# Side-chain changes in a minibinder against sigma-70

The target is RNA polymerase subunit sigma-70 from Pirellulaceae, possibly a single domain: MISTPDPSATNQASFAEAYIANQERLKGYVYSLIFDWNDAEEVFQRTSLGLWKKWDQFDSEREFLPWAFGMARIEAKRFLAEKGKQESMLSDAAMEALDQAMVDRSDGWNERLAALEQCVKKLPSQQRSLLWASYKKANTVEQIGQIFGLSANAVYKRLRRIREQLHQCIDLRIAMRGDGN

The starting binder has 65 residues: MEIDFEELFKRASKGNSKAKKVLRRMYVLLFAAIILDDELDEKVMNELEEFYKKKFEQLKKELKQ

This is the structural model for those sequences.
């Protein structure tokens, strides 16, 4: 015979379990939306409180993380409007795409970011330089090509290959660390 | 003005806290680009790239202080 648990105590425990399991991913998401670290921490705290306050509205047949990301977007928009920074917010379509990518790949966010740091260090210096050149707003693909002696098409191909290598390197490092589950 | 990535890494390796924060934020931007690389709508990808490049320029201003 299996006794049913106290609904009130089970509901609070269910929130704690869901939140703790997901709080690193939620924090990573907020930090990807809000660039100022202090602002991001404030938004993360507001989001966490909002989730707790509205836990009774959460549909347990749905995934926690998409719901939490929705709350984060609401709190981020509110915060940025209070600070007069609303124009720095991504479009809804862009935020939704980021939501999905973060859900799919955000397990162990801090572990994955640490793996990326190590994987970048392992790149040959020429590849690392090309990668960082691509993130400078002032550089056109043509300018990058001139610096590295490459056509525009060759720049695109090499950057894609570098990103794929980094993605694979991250996955391998995470899989090796996760062997002892 | 261009960021000298080797200088940023060197300062962070020597324990400069501002350089560490900037470098960490650059890795967040890079990670976002890596996880968004597959099969997204080109318009969405361009918006995200421009957003993160703009934040990268803001980091340059923090480094000068």
């Amino acid at each position: 015979m299996i006794s049913t648990p106290d609904p009130s105590a089970t509901n609070q425990a269910s929130f704690a379990e869901a939140y703790i399991a997901n709080q690193e991913r939620l924090k990573g998401y907020v930090y990807s939306l809000i660039f100022d670290w202090n602002d991001a921490e404030e938004v993360f705290q507001r989001t966490s409180l909002g989730l707790w306050k509205k836990w009774d509205q959460f549909d347990s047949e749905r995934e926690f993380l998409p719901w939490a990301f929705g709350m984060a977007r609401i709190e981020a928009k509110r915060f940025l409007a209070e600070k007069g920074k609303q124009e720095s917010m991504l479009s809804d379509a862009a935020m939704e795409a980021l939501d999905q990518a973060m859900v799919d790949r955000s397990d162990g966010w801090n572990e994955r970011l640490a793996a990326l740091e190590q994987c970048v260090k392992k790149l040959p210096s020429q590849q690392r330089s090309l990668l960082w050149a691509s993130y400078k707003k002032a550089n056109t693909v043509e300018q990058i090509g001139q610096i590295f002696g490459l056509s525009a098409n060759a720049v695109y191909k090499r950057l894609r290959r570098i990103r794929e290598q980094l993605h694979q390197c991250i996955d391998l490092r995470i899989a090796m660390r996760g062997d002892g589950n | 003005m261009e960021i000298d990535f080797e200088e940023l890494f060197k300062r962070a390796s020597k324990g400069n806290s501002k350089a560490k924060k900037v470098l960490r934020r650059m890795y967040v931007l890079l990670f976002a680009a890596i996880i968004l690389d597959d099969e997204l709508d080109e318009k969405v990808m361009n918006e995200l790239e421009e957003f993160y490049k703009k934040k990268f320029e803001q980091l340059k201003k923090e480094l000068k202080q």

The target site is mostly helical, with loops at residues 33–35, 90–91 and 135–137, and mixes hydrophobic and charged side chains. All structures and binding outcomes here are computed rather than measured.

Each variant is built on the best design so far, called the reference. The first reference is the starting binder, which cannot be reliably placed on the target.

## F51K

How does the F51K variant compare with the reference in predicted affinity? It falls short. A charge replaces an aromatic ring in binder helix 3, but neither design has a dependable pose, so contacts cannot explain the result.

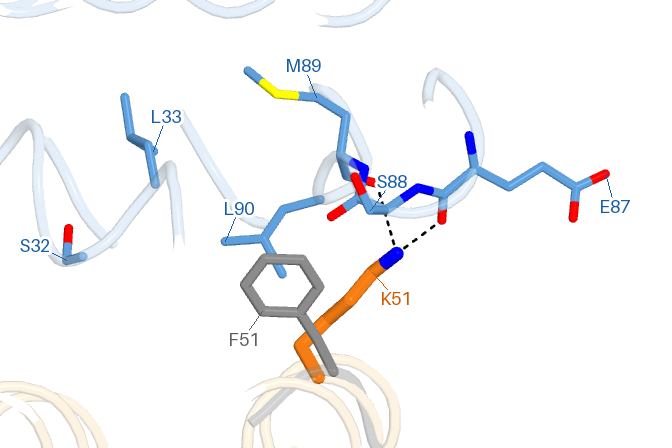
F51K, with the old side chain gray, the new one orange, and target residues including L33 and L90 blue. In every panel, a dashed line is a polar contact in that particular model; a bond that most other predictions lack is treated as absent in the text.

## K21R and E47D

Are K21R and E47D likely to reinforce the interaction? No, they are predicted to undermine it. Both preserve charge, in binder helices 2 and 3 respectively. Placement remains uncertain, and their effects cannot be separated.

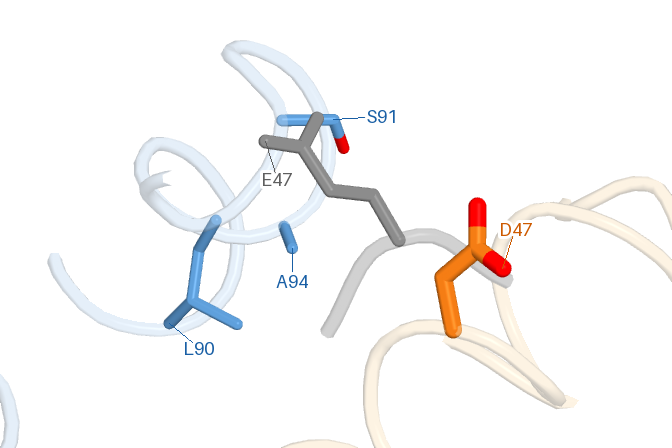
E47D beside target L90, S91 and A94.

## Y27M

Does Y27M weaken or strengthen the binder's modelled grip? It strengthens it. A well-defined pose emerges, with M27 in binder helix 2 resting against target L116 and E117. Flexible methionine may fit where a rigid tyrosine ring does not. Y27M is carried forward.

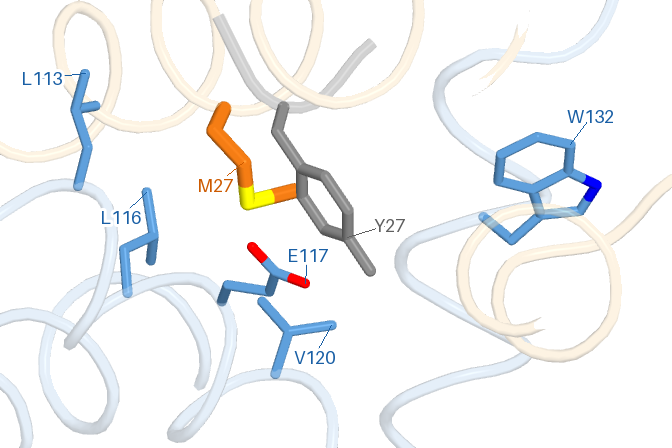
Y27M among target L113, L116, E117 and V120.

## K55Q

Is K55Q predicted to give a stronger binder, a weaker binder or no change? A weaker binder. In binder helix 3, K55 hydrogen-bonds to the backbone of target Y31 and I34 and touches F35. Glutamine keeps only the F35 contact. Other contacts shift too, but lysine's reach and charge probably suit those backbone oxygens better.

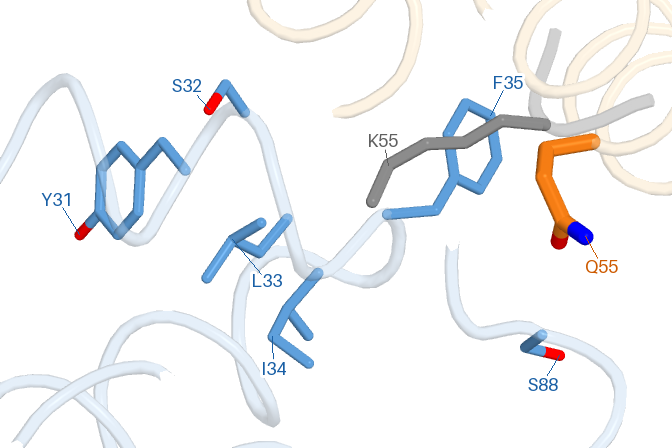
K55Q near target Y31, I34 and F35.

## F9K

Does F9K improve predicted binding? No, it makes it much worse. F9 in binder helix 1 lies against target E117, V120 and K121, and with lysine the pose becomes uncertain. Despite the nearby charges, this patch seems to favor nonpolar packing.

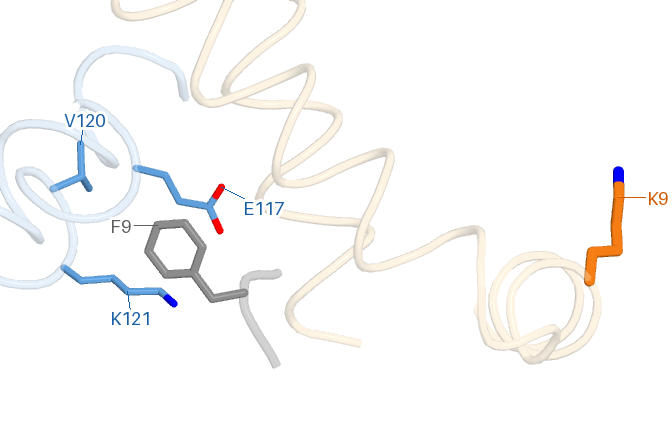
F9K, overlaid on the earlier pose, with target E117, V120 and K121.

## R25F

Following R25F, how does the binder compare with the reference? It is predicted to bind worse. R25 in binder helix 2 meets target Y31 and W37, whereas the variant has no reliable placement. Arginine can lay its positive charge against aromatic rings, an attraction phenylalanine may not replace.

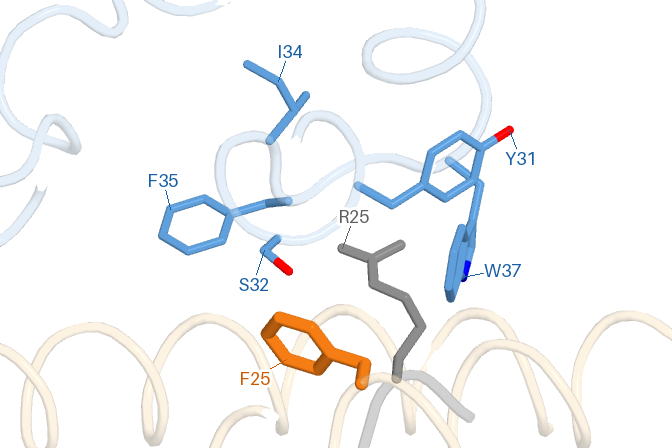
R25F beside target Y31, F35 and W37.

## K21Y and L59Q

How does the variant with K21Y and L59Q compare in computed affinity? It falls far short of the reference. K21 in binder helix 2 has no consistent target partner, while L59 in helix 3 touches target W37. The pose becomes unclear, perhaps because glutamine is polar, though neither change is isolated.

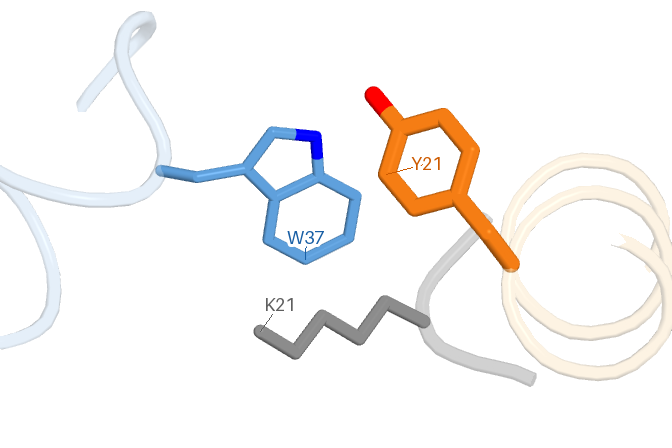
K21Y, overlaid on the earlier pose, with target W37.

## F31I

Is F31I likely to reinforce the interaction? No, it is predicted to undermine it severely. F31 in binder helix 2 nestles among target W109, R112, L113, L116 and I170. Isoleucine leaves no dependable pose, suggesting that a smaller, branched side chain cannot fill this pocket, even if it is hydrophobic.

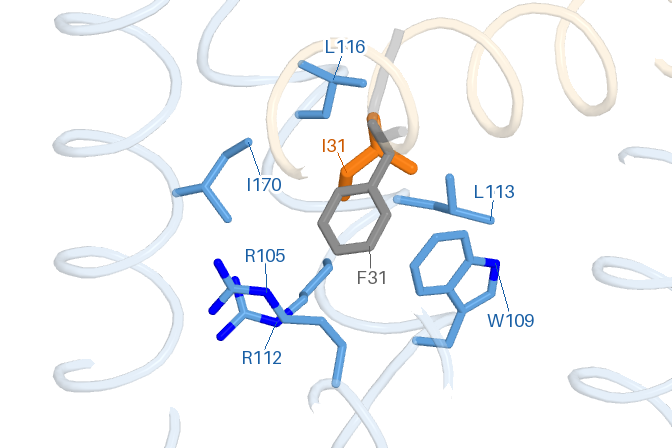
F31I among target W109, R112, L113, L116 and I170.

## L30I and F31S

Do L30I and F31S weaken or strengthen the modelled grip? They weaken it greatly. In binder helix 2, L30 touches target L116, L131 and Y135, beside the pocket that holds binder F31. The variant cannot be placed reliably. Losing the ring is a plausible cause, given F31I, but L30I may contribute.

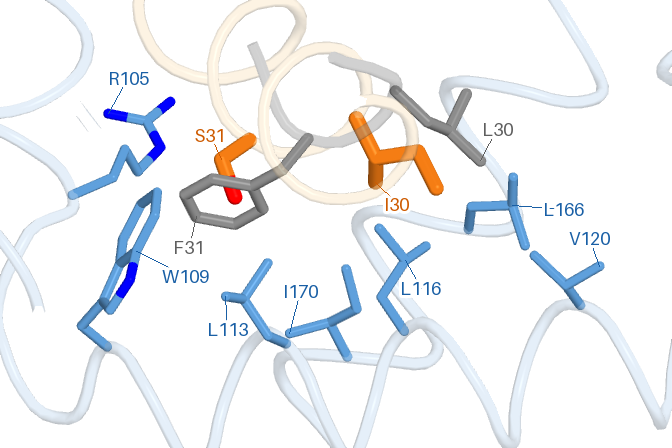
L30I and F31S, overlaid on the earlier pose, with target W109, L116 and I170.

## F5T

Does F5T sort as stronger, weaker or unchanged? It is a weaker binder in the prediction. F5 in binder helix 1 contacts target V120, R128, L131 and W132. Small, polar threonine probably cannot cover that broad surface, and the pose becomes doubtful.

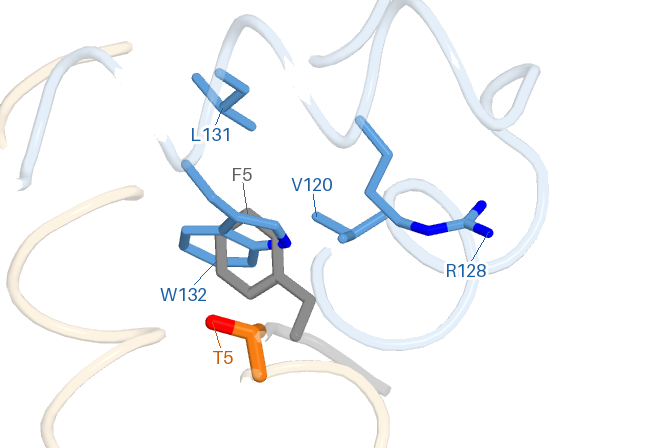
F5T among target V120, R128, L131 and W132.

## F9Y

Does F9Y improve computed binding? No, it makes it worse. Tyrosine retains the ring that meets target E117, V120 and K121, yet placement becomes uncertain. The penalty is smaller than with lysine, suggesting that the ring helps but the added hydroxyl fits poorly.

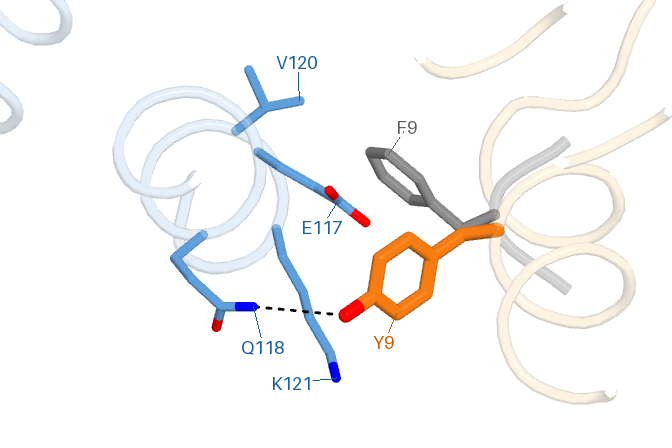
F9Y beside target E117, Q118, V120 and K121.

## R25E

After R25E, how does predicted binding compare with the reference? It is worse. Arginine's packing against target Y31 and W37 gives way to an unresolved pose. Glutamate and phenylalanine both remove the positive charge, so that charge, or arginine's shape, may matter.

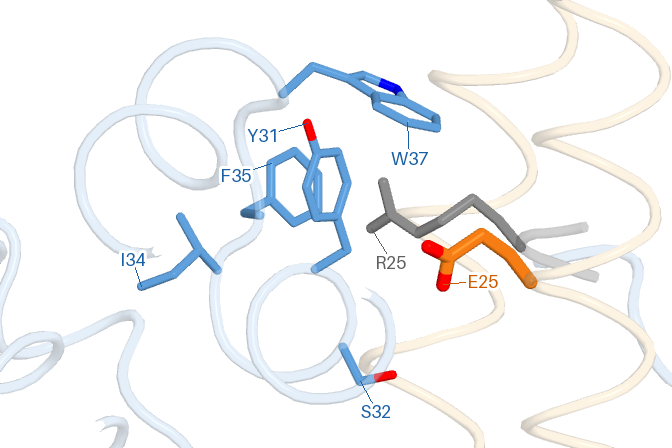
R25E near target Y31, F35 and W37.

## V28T and L59Q

How does the variant with V28T and L59Q fare in expected affinity? It trails the reference by a wide margin. V28 in binder helix 2 touches target G28, W109 and L113, and binder L59 meets target W37. Both changes put polar groups at hydrophobic contacts, and no clear pose remains. Either or both could be responsible.

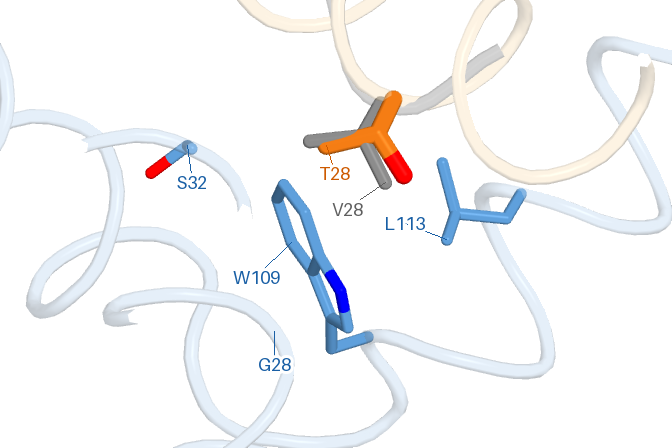
V28T among target G28, S32, W109 and L113.

## L59D

Is L59D likely to reinforce the interaction? No, it is expected to undermine it. Leucine sits against target W37, which aspartate only grazes. Contacts elsewhere come and go, but a short, charged side chain is probably a poor partner for tryptophan's ring.

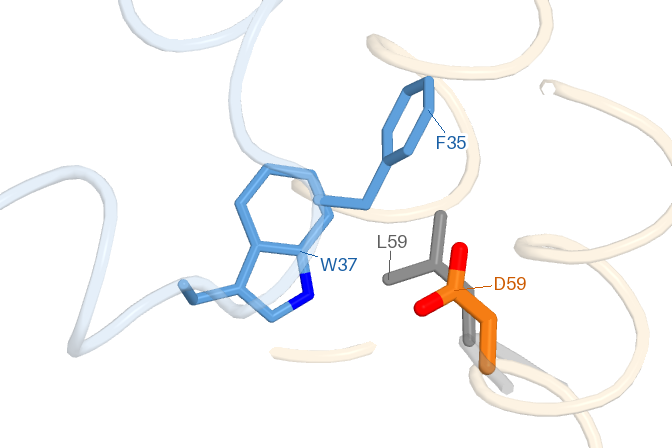
L59D beside target F35 and W37.

## I34L

Does I34L weaken or strengthen the binder's predicted grip? It strengthens it greatly. In binder helix 2, leucine keeps isoleucine's contacts with target R163, L166 and H167, reaches L116 as well, and hydrogen-bonds to H167 through its own backbone. Binder F31 and F56 gain contacts with target S106 and W132, respectively, although binder R24 loses its salt bridge to target E24. Moving the side chain's branch outward may let the helix seat better. I34L joins Y27M in the reference.

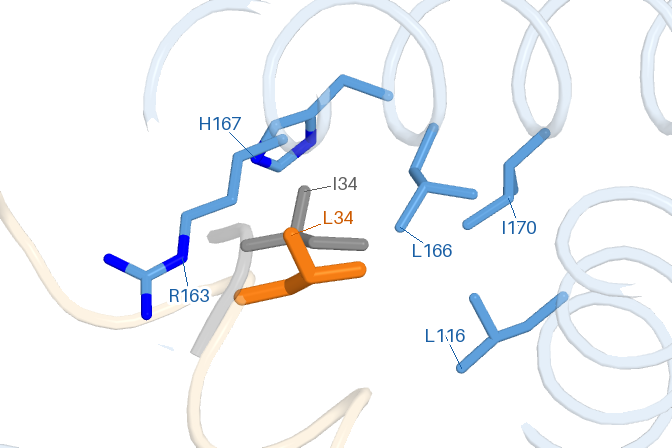
I34L among target L116, R163, L166 and H167.

## Y52L

Is Y52L a stronger binder, a weaker one or no different? It is predicted to be much weaker. Y52 in binder helix 3 only brushes target S32 and L98, and leucine makes no lasting contact. The newly gained contacts of binder F31 and F56 disappear while others form. So light a local contact does not explain the large drop; tyrosine may help position the helices.

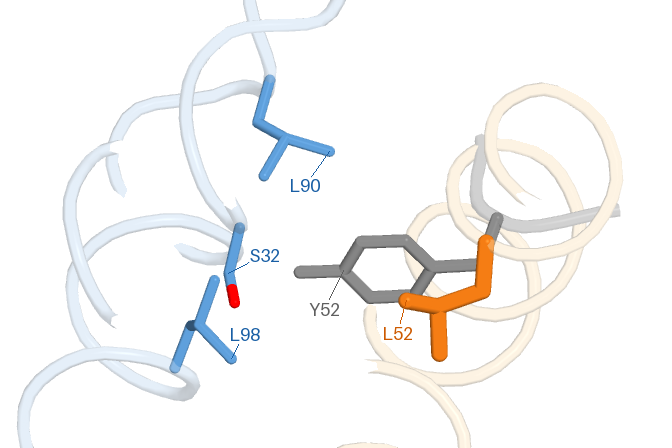
Y52L near target S32, L90 and L98.

## L30I and A33S

Do L30I and A33S improve predicted binding? Yes. Both lie in binder helix 2. In the current reference L30 touches target Y135; isoleucine keeps that contact and adds target L116, which binder L34 gives up. A33 only skims target Y135, whereas serine hydrogen-bonds to target R163 through both backbone and side chain. Either the packing or the new bonds could explain the gain, and both changes are kept.

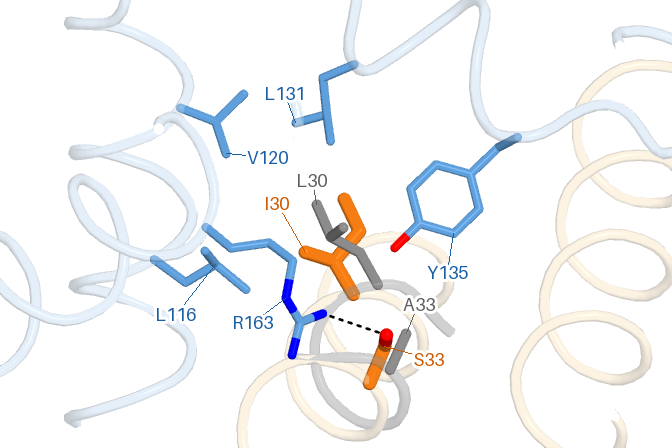
L30I and A33S with target L116, Y135 and R163.

## The resulting design

The best design carries Y27M, L30I, A33S and I34L. It has a well-defined modelled interface and is predicted to bind far better than the start.

Its sequence is: MEIDFEELFKRASKGNSKAKKVLRRMMVLIFASLILDDELDEKVMNELEEFYKKKFEQLKKELKQ

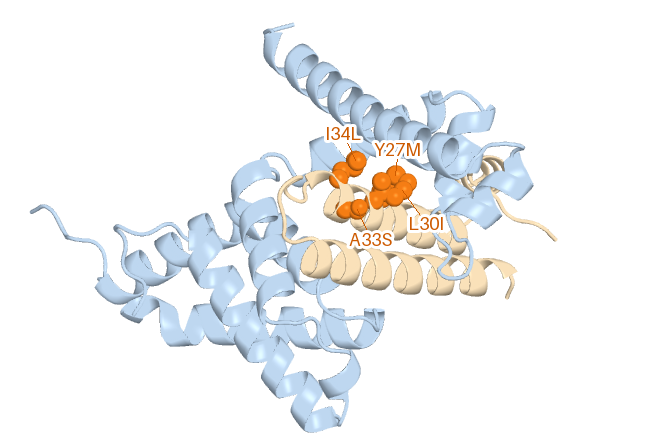
The final complex, with the target pale blue, the binder pale orange and the changed side chains as orange spheres.

## What this target wants

The predictions favor a hydrophobic face on binder helix 2: methionine at 27 against target L116 and E117, phenylalanine at 31 in the pocket by target W109, and leucine at 34 against target L166 and H167. Isoleucine at 30 and a hydrogen-bonding serine at 33 are supported only as a pair.

Around that core, they favor binder F5 and F9 on helix 1, R25 and L59 against target W37, and binder K55 reaching the target backbone. Binder Y52, which hydrogen-bonds to the backbone of target S32 in the final model, is also preferred over leucine.

They disfavor shrinking binder F31, adding polarity at positions 5, 9 or 59, and removing the positive side chains at 25 or 55. Shape appears to count as much as chemical class, since even swaps between hydrophobic residues can move predicted binding a long way in either direction.